User: The target is a hemerythrin-like domain-containing protein from a Planctomycetales bacterium.

Target sequence: MPYAPSQVSFNAAFLSEIKEDNQRLQELLSETEIMFRRIPRHRYSVEQKRASVQRLLKLRDQLALHFALENAFGYLVDVIDIAPRLCNRAKAMIAEHDYLFLELCELIDDAEAALYDEGNAASVVNVARDYFRFLQKFYDHEAAENALLLDAFDSDLGVGD

Starting nanobody, numbered sequentially: QVQLVESGGGLVQAGGTLKLSCAASGSISSFNVMAWYRQAPGKQRELVASIFSDGRTSYADSVKGRFTISKDNAENTLYLRMNSLKPEDTAVYYCKALQVSEGEASVYWGQGTQVTVSS

Every structure and effect on binding here is computed, not measured.

The first candidate is K96I+V100K, in the binder's CDR3. Lys96 touches target Phe73 and hydrogen-bonds to the Ala72 backbone, while Val100 rests against target Asp61, Ala64 and Leu65. Should I worry that this wrecks binding?

Advisor: Yes, binding is predicted to worsen sharply, and no reliable complex emerges. Isoleucine cannot make that side-chain hydrogen bond, and lysine may suit valine's largely nonpolar patch poorly, but either replacement could be responsible.

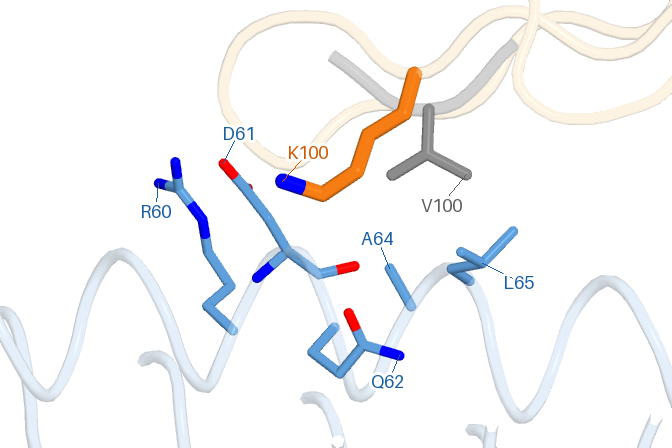
V100K beside target Asp61, Ala64 and Leu65, with the old side chain gray, the new one orange and target residues blue. Throughout, dashed lines are the polar contacts of just the one model drawn; the description keeps to bonds found in a majority of the models.

User: Does R56N+V100Q count as a gain of binding? In CDR2, Arg56 forms salt bridges with target Glu17, Glu20 and Asp21, though it also lies near Arg24. Val100 has the same neighbors as before.

Advisor: No, the prediction is a large loss, with no dependable pose. Asparagine gives up the charge that complements the acidic patch, and glutamine makes a hydrophobic contact polar. Both may contribute.

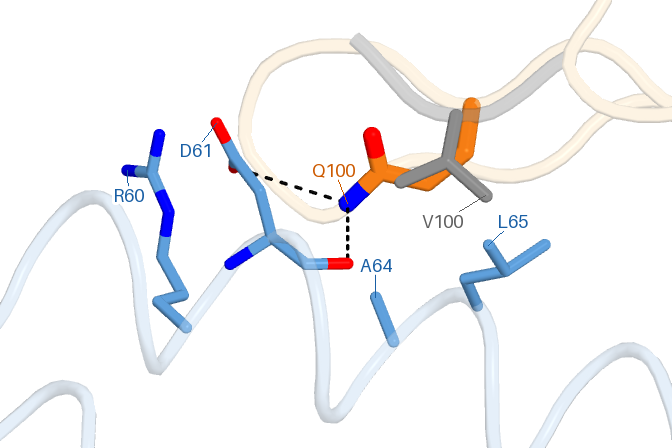
V100Q with target Asp61, Ala64 and Leu65.

User: Would swapping the incumbent for F52Y improve our hit? Phe52, in CDR2, lies against target Phe14, Glu17 and Leu69.

Advisor: No, it is a major predicted setback, and the binder cannot be placed confidently. Tyrosine adds only a hydroxyl, which perhaps is hard to accommodate with the surrounding residues as they stand.

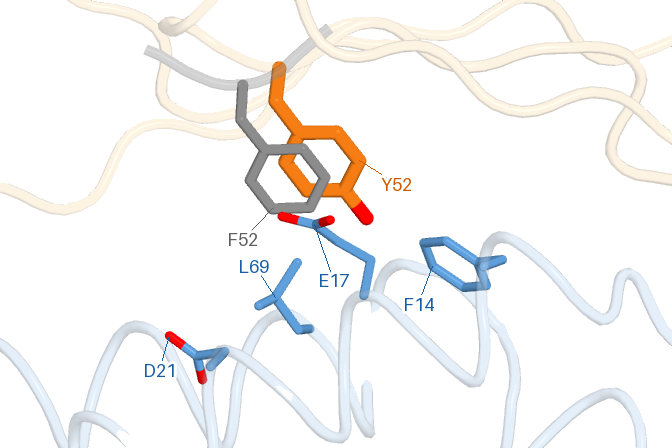
F52Y with target Phe14, Glu17, Asp21 and Leu69.

User: Gly103 in CDR3 hydrogen-bonds through its backbone to target Asp61. I claim G103D would impair recognition. True?

Advisor: True, predicted recognition is badly impaired, with no credible pose. The loop may need glycine's small size and flexibility, and an aspartate could also repel target Asp61.

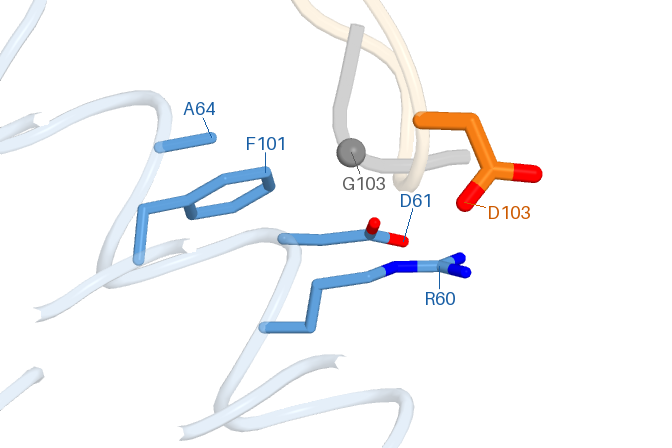
G103D with target Arg60, Asp61 and Ala64.

User: Is R56K worse at binding than the incumbent? Besides its salt bridges, Arg56 hydrogen-bonds to the backbone of target Glu17.

Advisor: Yes, it is predicted to be worse, and its placement is uncertain. The charge is preserved, so arginine's broad guanidinium group, which can engage several partners at once, probably matters too.

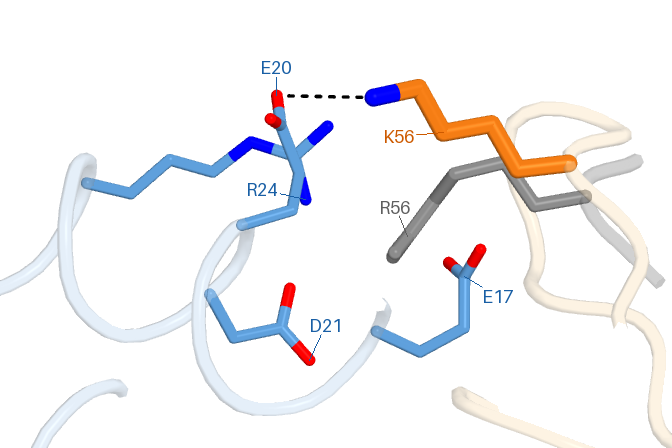
R56K with target Glu17, Glu20, Asp21 and Arg24.

User: Ser58 in CDR2 touches target Phe14, and Gly103 has its backbone bond to target Asp61. Should I be worried about S58W+G103Q?

Advisor: Yes, predicted binding falls steeply, and no convincing complex forms. Both replacements add bulk where the binder has very little, so crowding is plausible at either site.

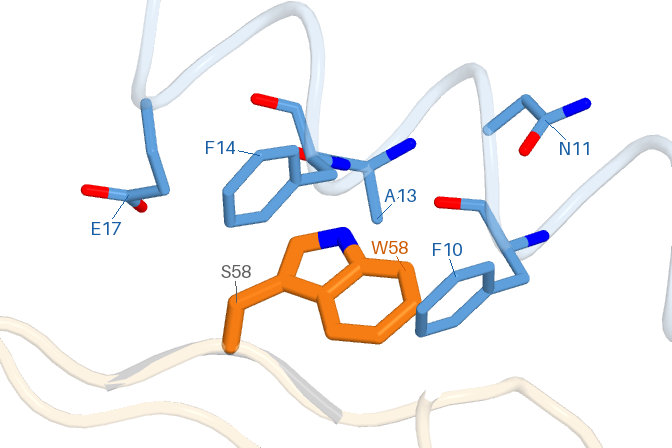
S58W with target Ala13, Phe14 and Glu17.

User: Is D54H+V100R a gain-of-binding variant? Asp54 in CDR2 pairs with target Arg24, and Val100 contacts target Asp61, Ala64 and Leu65.

Advisor: No, it is expected to lose binding, and the pose is unreliable. Histidine removes the negative charge facing target Arg24, while arginine may be too long and polar for valine's spot. Their effects cannot be separated.

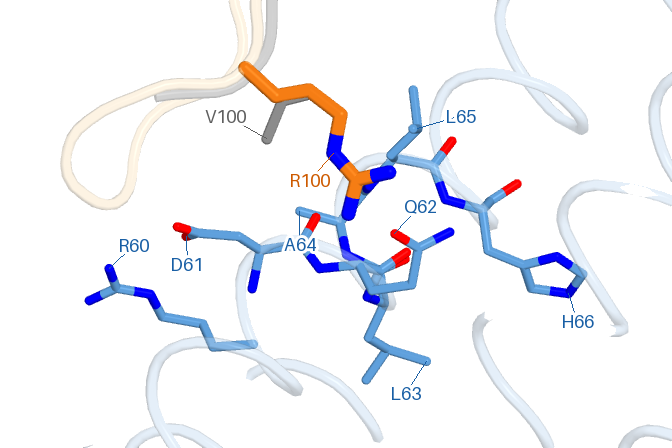
V100R with target Asp61, Ala64 and Leu65.

User: Would N32Y+R56Q improve on the incumbent? Asn32 in CDR1 touches target Leu65, and Arg56 faces the target's acidic patch.

Advisor: No, the prediction is a severe setback without a trustworthy pose. Glutamine cannot form arginine's salt bridges, which may be explanation enough, but the larger ring at 32 could also interfere.

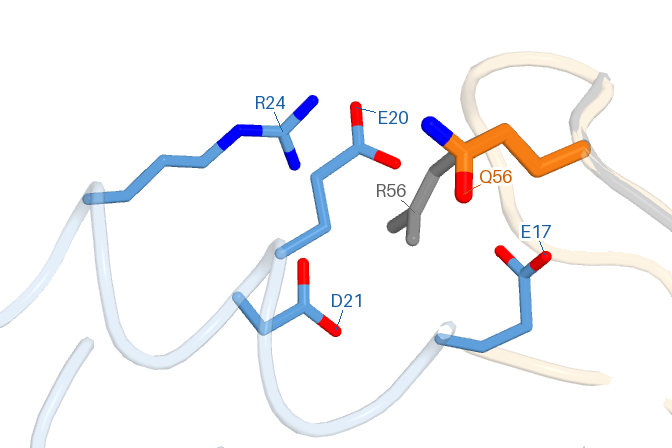
R56Q with target Glu17, Glu20, Asp21 and Arg24.

User: Phe52 contacts target Phe14, Glu17 and Leu69, while Lys96 meets target Ala72 and Phe73. Is it true that F52Y+K96W would impair recognition?

Advisor: Not true. Predicted recognition improves greatly, and this candidate becomes the incumbent. Tyr52 lies against target Glu17, Asp21 and Leu69, and Trp96 against target Ala72 and Phe73. Binder Val33 moves from target Phe73 to Leu69, and binder Ala35 and Tyr37 also lose contact with Phe73.

Tryptophan's broad ring plausibly covers this hydrophobic surface better than lysine does. Since F52Y alone fares badly, Trp96 seems important, but it is not tested alone and the pair may work together.

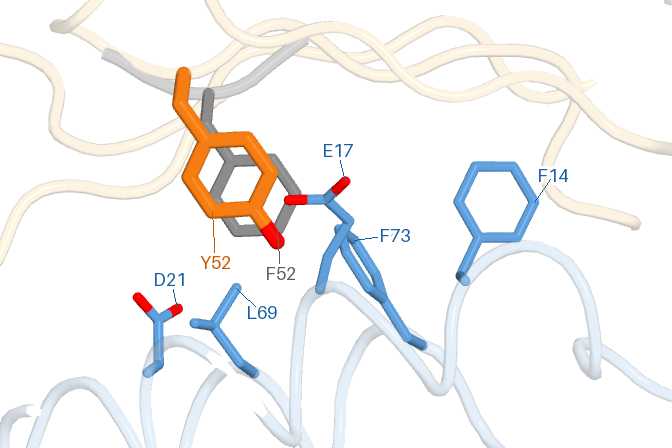
F52Y with target Glu17, Asp21, Leu69 and Phe73.

User: Ala105 in CDR3 only grazes target Ala64 and Ala68. Does A105V bind worse than the incumbent?

Advisor: No, they are predicted to be comparable, so Ala105 stays. Valine makes fuller contact with both target alanines, but that extra packing apparently adds little.

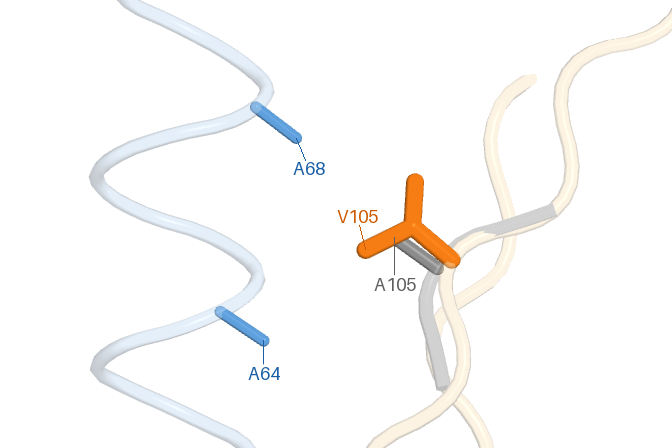
A105V with target Ala64 and Ala68.

User: Might Y52F+R56K wreck binding? Tyr52 touches target Glu17, Asp21 and Leu69, and Arg56 still pairs with target Glu17, Glu20 and Asp21.

Advisor: Yes, predicted binding is far worse, and the binder docks differently. Phe52 now meets target Ala72, while Lys56 merely brushes target Asn71 and Val77, away from the acidic patch. R56K is unfavorable alone in the starting design, so this does not establish what the tyrosine's hydroxyl contributes.

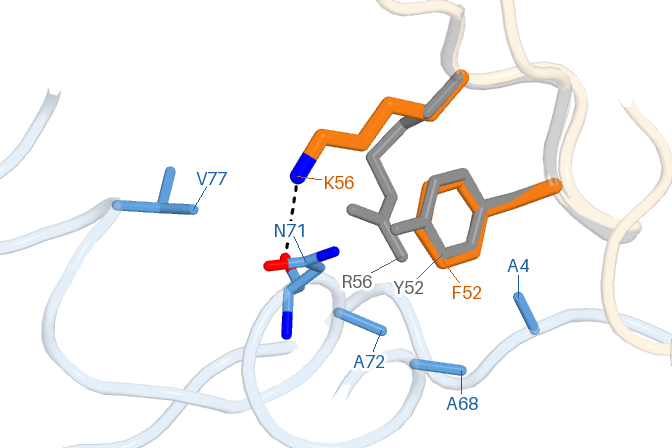
Y52F+R56K with target Asn71, Ala72 and Val77.

User: In the incumbent, Ser58 touches target Phe14 and hydrogen-bonds to Glu17. Should S58D be considered a gain of binding?

Advisor: No, it is a large predicted loss, with no well-defined complex. Aspartate likely puts a negative charge beside target Glu17, turning a hydrogen bond into repulsion.

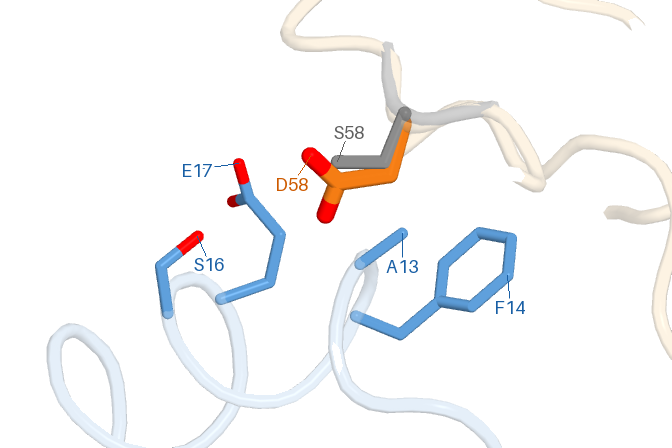
S58D with target Phe14 and Glu17.

User: Would switching to S50V+R56A improve our hit? Ser50 in CDR2 scarcely reaches target Phe14 and Phe73, and Arg56 holds its salt bridges.

Advisor: No, it is a major computed setback, and no pose is convincing. Alanine abolishes those salt bridges, a plausible cause that leaves valine's own effect unknown.

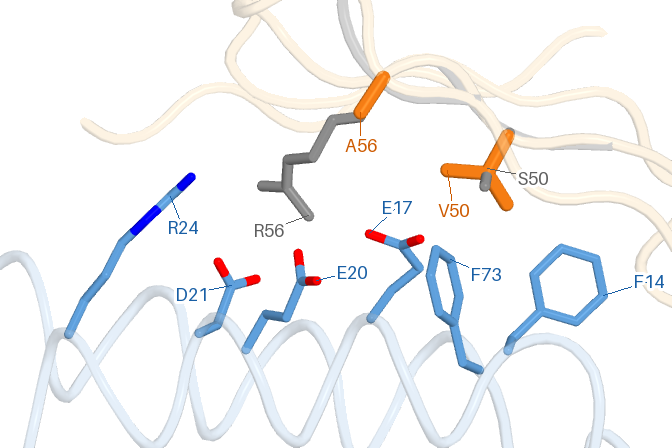
S50V+R56A with target Phe14, Glu17, Glu20, Asp21 and Phe73.

User: Asn32 touches target Leu65, and Glu102 in CDR3 lightly skims target Arg60 and Asp61. N32I+E102G would impair recognition: true?

Advisor: True, recognition is predicted to suffer, and the pose shifts. Ile32 meets target Asp61 instead, and Gly102 has no consistent contact. Binder Leu47 trades target Phe14 for Glu17, Val33 leaves target Leu69, and Tyr37 loses a hydrogen bond to the target's Ala72 backbone. New contacts, from Tyr37 to target Phe73 and Tyr52 to target Leu65, apparently do not compensate. Which replacement drives the shift is unclear.

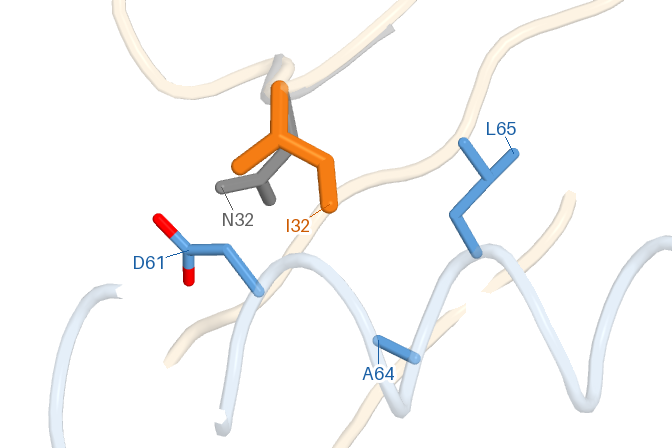
N32I with target Asp61, Ala64 and Leu65.

User: Is S50Y a worse binder than the incumbent? Ser50 makes only glancing contact with target Phe14 and Phe73.

Advisor: No, it is predicted to be better and becomes the incumbent. Tyr50 packs against both phenylalanines and hydrogen-bonds to target Glu17, while binder Val33, Ala35 and Tyr37 regain contact with Phe73. The ring probably fills space that serine leaves empty, with its hydroxyl reaching a polar partner.

That seems to outweigh the losses: Tyr52 no longer touches target Glu17, and the salt bridges from Asp54 to target Arg24 and from Arg56 to target Glu20 disappear.

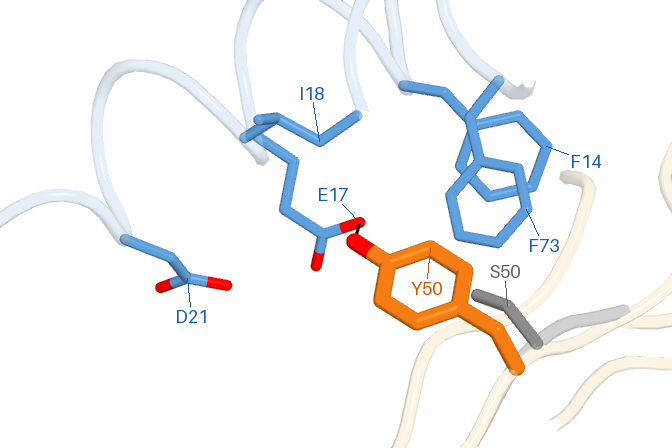
S50Y with target Phe14, Glu17 and Phe73.

User: Asn32 sits against target Leu65, and Trp96 against target Ala72 and Phe73. Is N32F+W96Y cause for worry?

Advisor: Yes, predicted binding drops sharply, leaving no reliable pose. Tyrosine may cover less of the patch than tryptophan, or phenylalanine may crowd position 32.

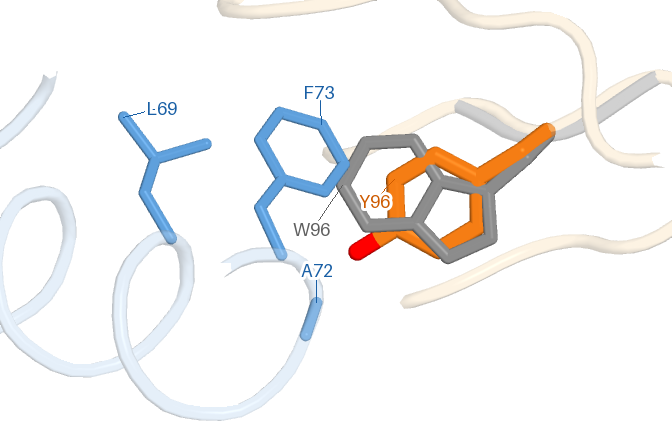
W96Y with target Leu69, Ala72 and Phe73.

User: Does Y52V+L98F gain binding? Tyr52 now rests on target Leu69, and Leu98 in CDR3 nestles against target Leu65, Ala68 and Leu69.

Advisor: No, the expected loss is large, and the complex is poorly defined. Valine may fall short of target Leu69, and a rigid phenyl ring may not fit leucine's niche. Neither replacement is isolated here.

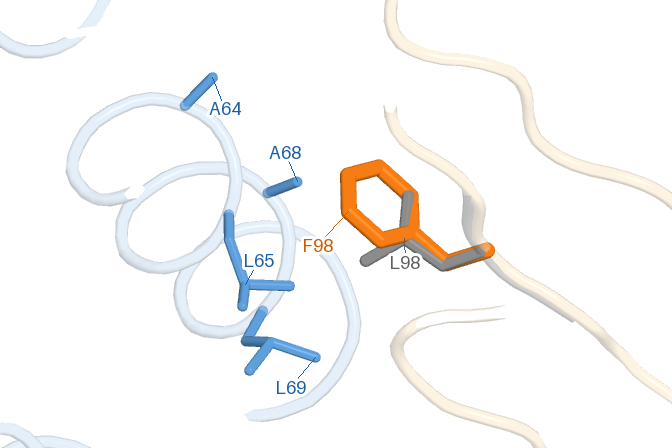
L98F with target Leu65, Ala68 and Leu69.

User: Would trading the incumbent for L98G improve our hit? It replaces that same leucine facing target Leu65, Ala68 and Leu69.

Advisor: No, it is a severe predicted setback, and the binder adopts another pose. Gly98 keeps only a faint contact with target Leu65, suggesting that leucine's side chain anchors CDR3 against this helix.

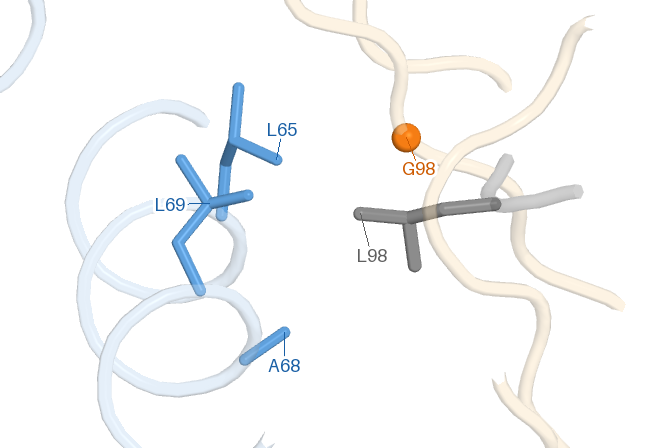
L98G with target Leu65, Ala68 and Leu69.

User: Which design comes out best overall?

Advisor: The one carrying S50Y+F52Y+K96W. It is predicted to bind far better than the starting nanobody, with a confidently modelled interface.

Its sequence: QVQLVESGGGLVQAGGTLKLSCAASGSISSFNVMAWYRQAPGKQRELVAYIYSDGRTSYADSVKGRFTISKDNAENTLYLRMNSLKPEDTAVYYCWALQVSEGEASVYWGQGTQVTVSS

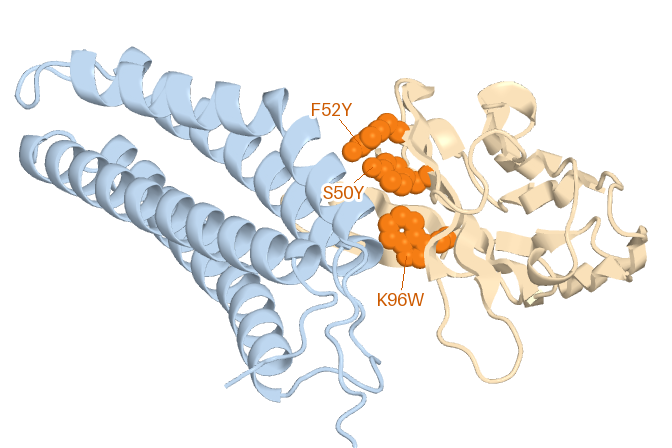
The whole final complex, with the target pale blue, the binder pale orange and side chains that differ from the start as orange spheres.

User: What does this target want from a binder?

Advisor: The predictions favor well-fitted hydrophobic coverage of target Phe14, Leu65, Ala68, Leu69, Ala72 and Phe73. On the binder, that means tyrosine at 50, which also hydrogen-bonds to target Glu17, tryptophan at 96 together with tyrosine at 52, and leucine at 98. Binder Val33, Ala35, Tyr37 and Leu47 complete the packing around target Phe73, though they are never varied.

Beside that surface, the predictions favor arginine at 56 for target Asp21, serine at 58 for target Glu17, and glycine at 103, whose backbone bonds to target Asp61. Asn32 and Val100 look worth keeping, although they are only replaced in combinations, and valine at 105 brings no predicted benefit.

The changes to avoid are aspartate at 58 or 103, next to the target's acids, removing the side chain at 98, and giving up Arg56, even for lysine. Context also matters: Tyr52 is strongly disfavored alone, yet belongs to the best predicted design alongside Trp96.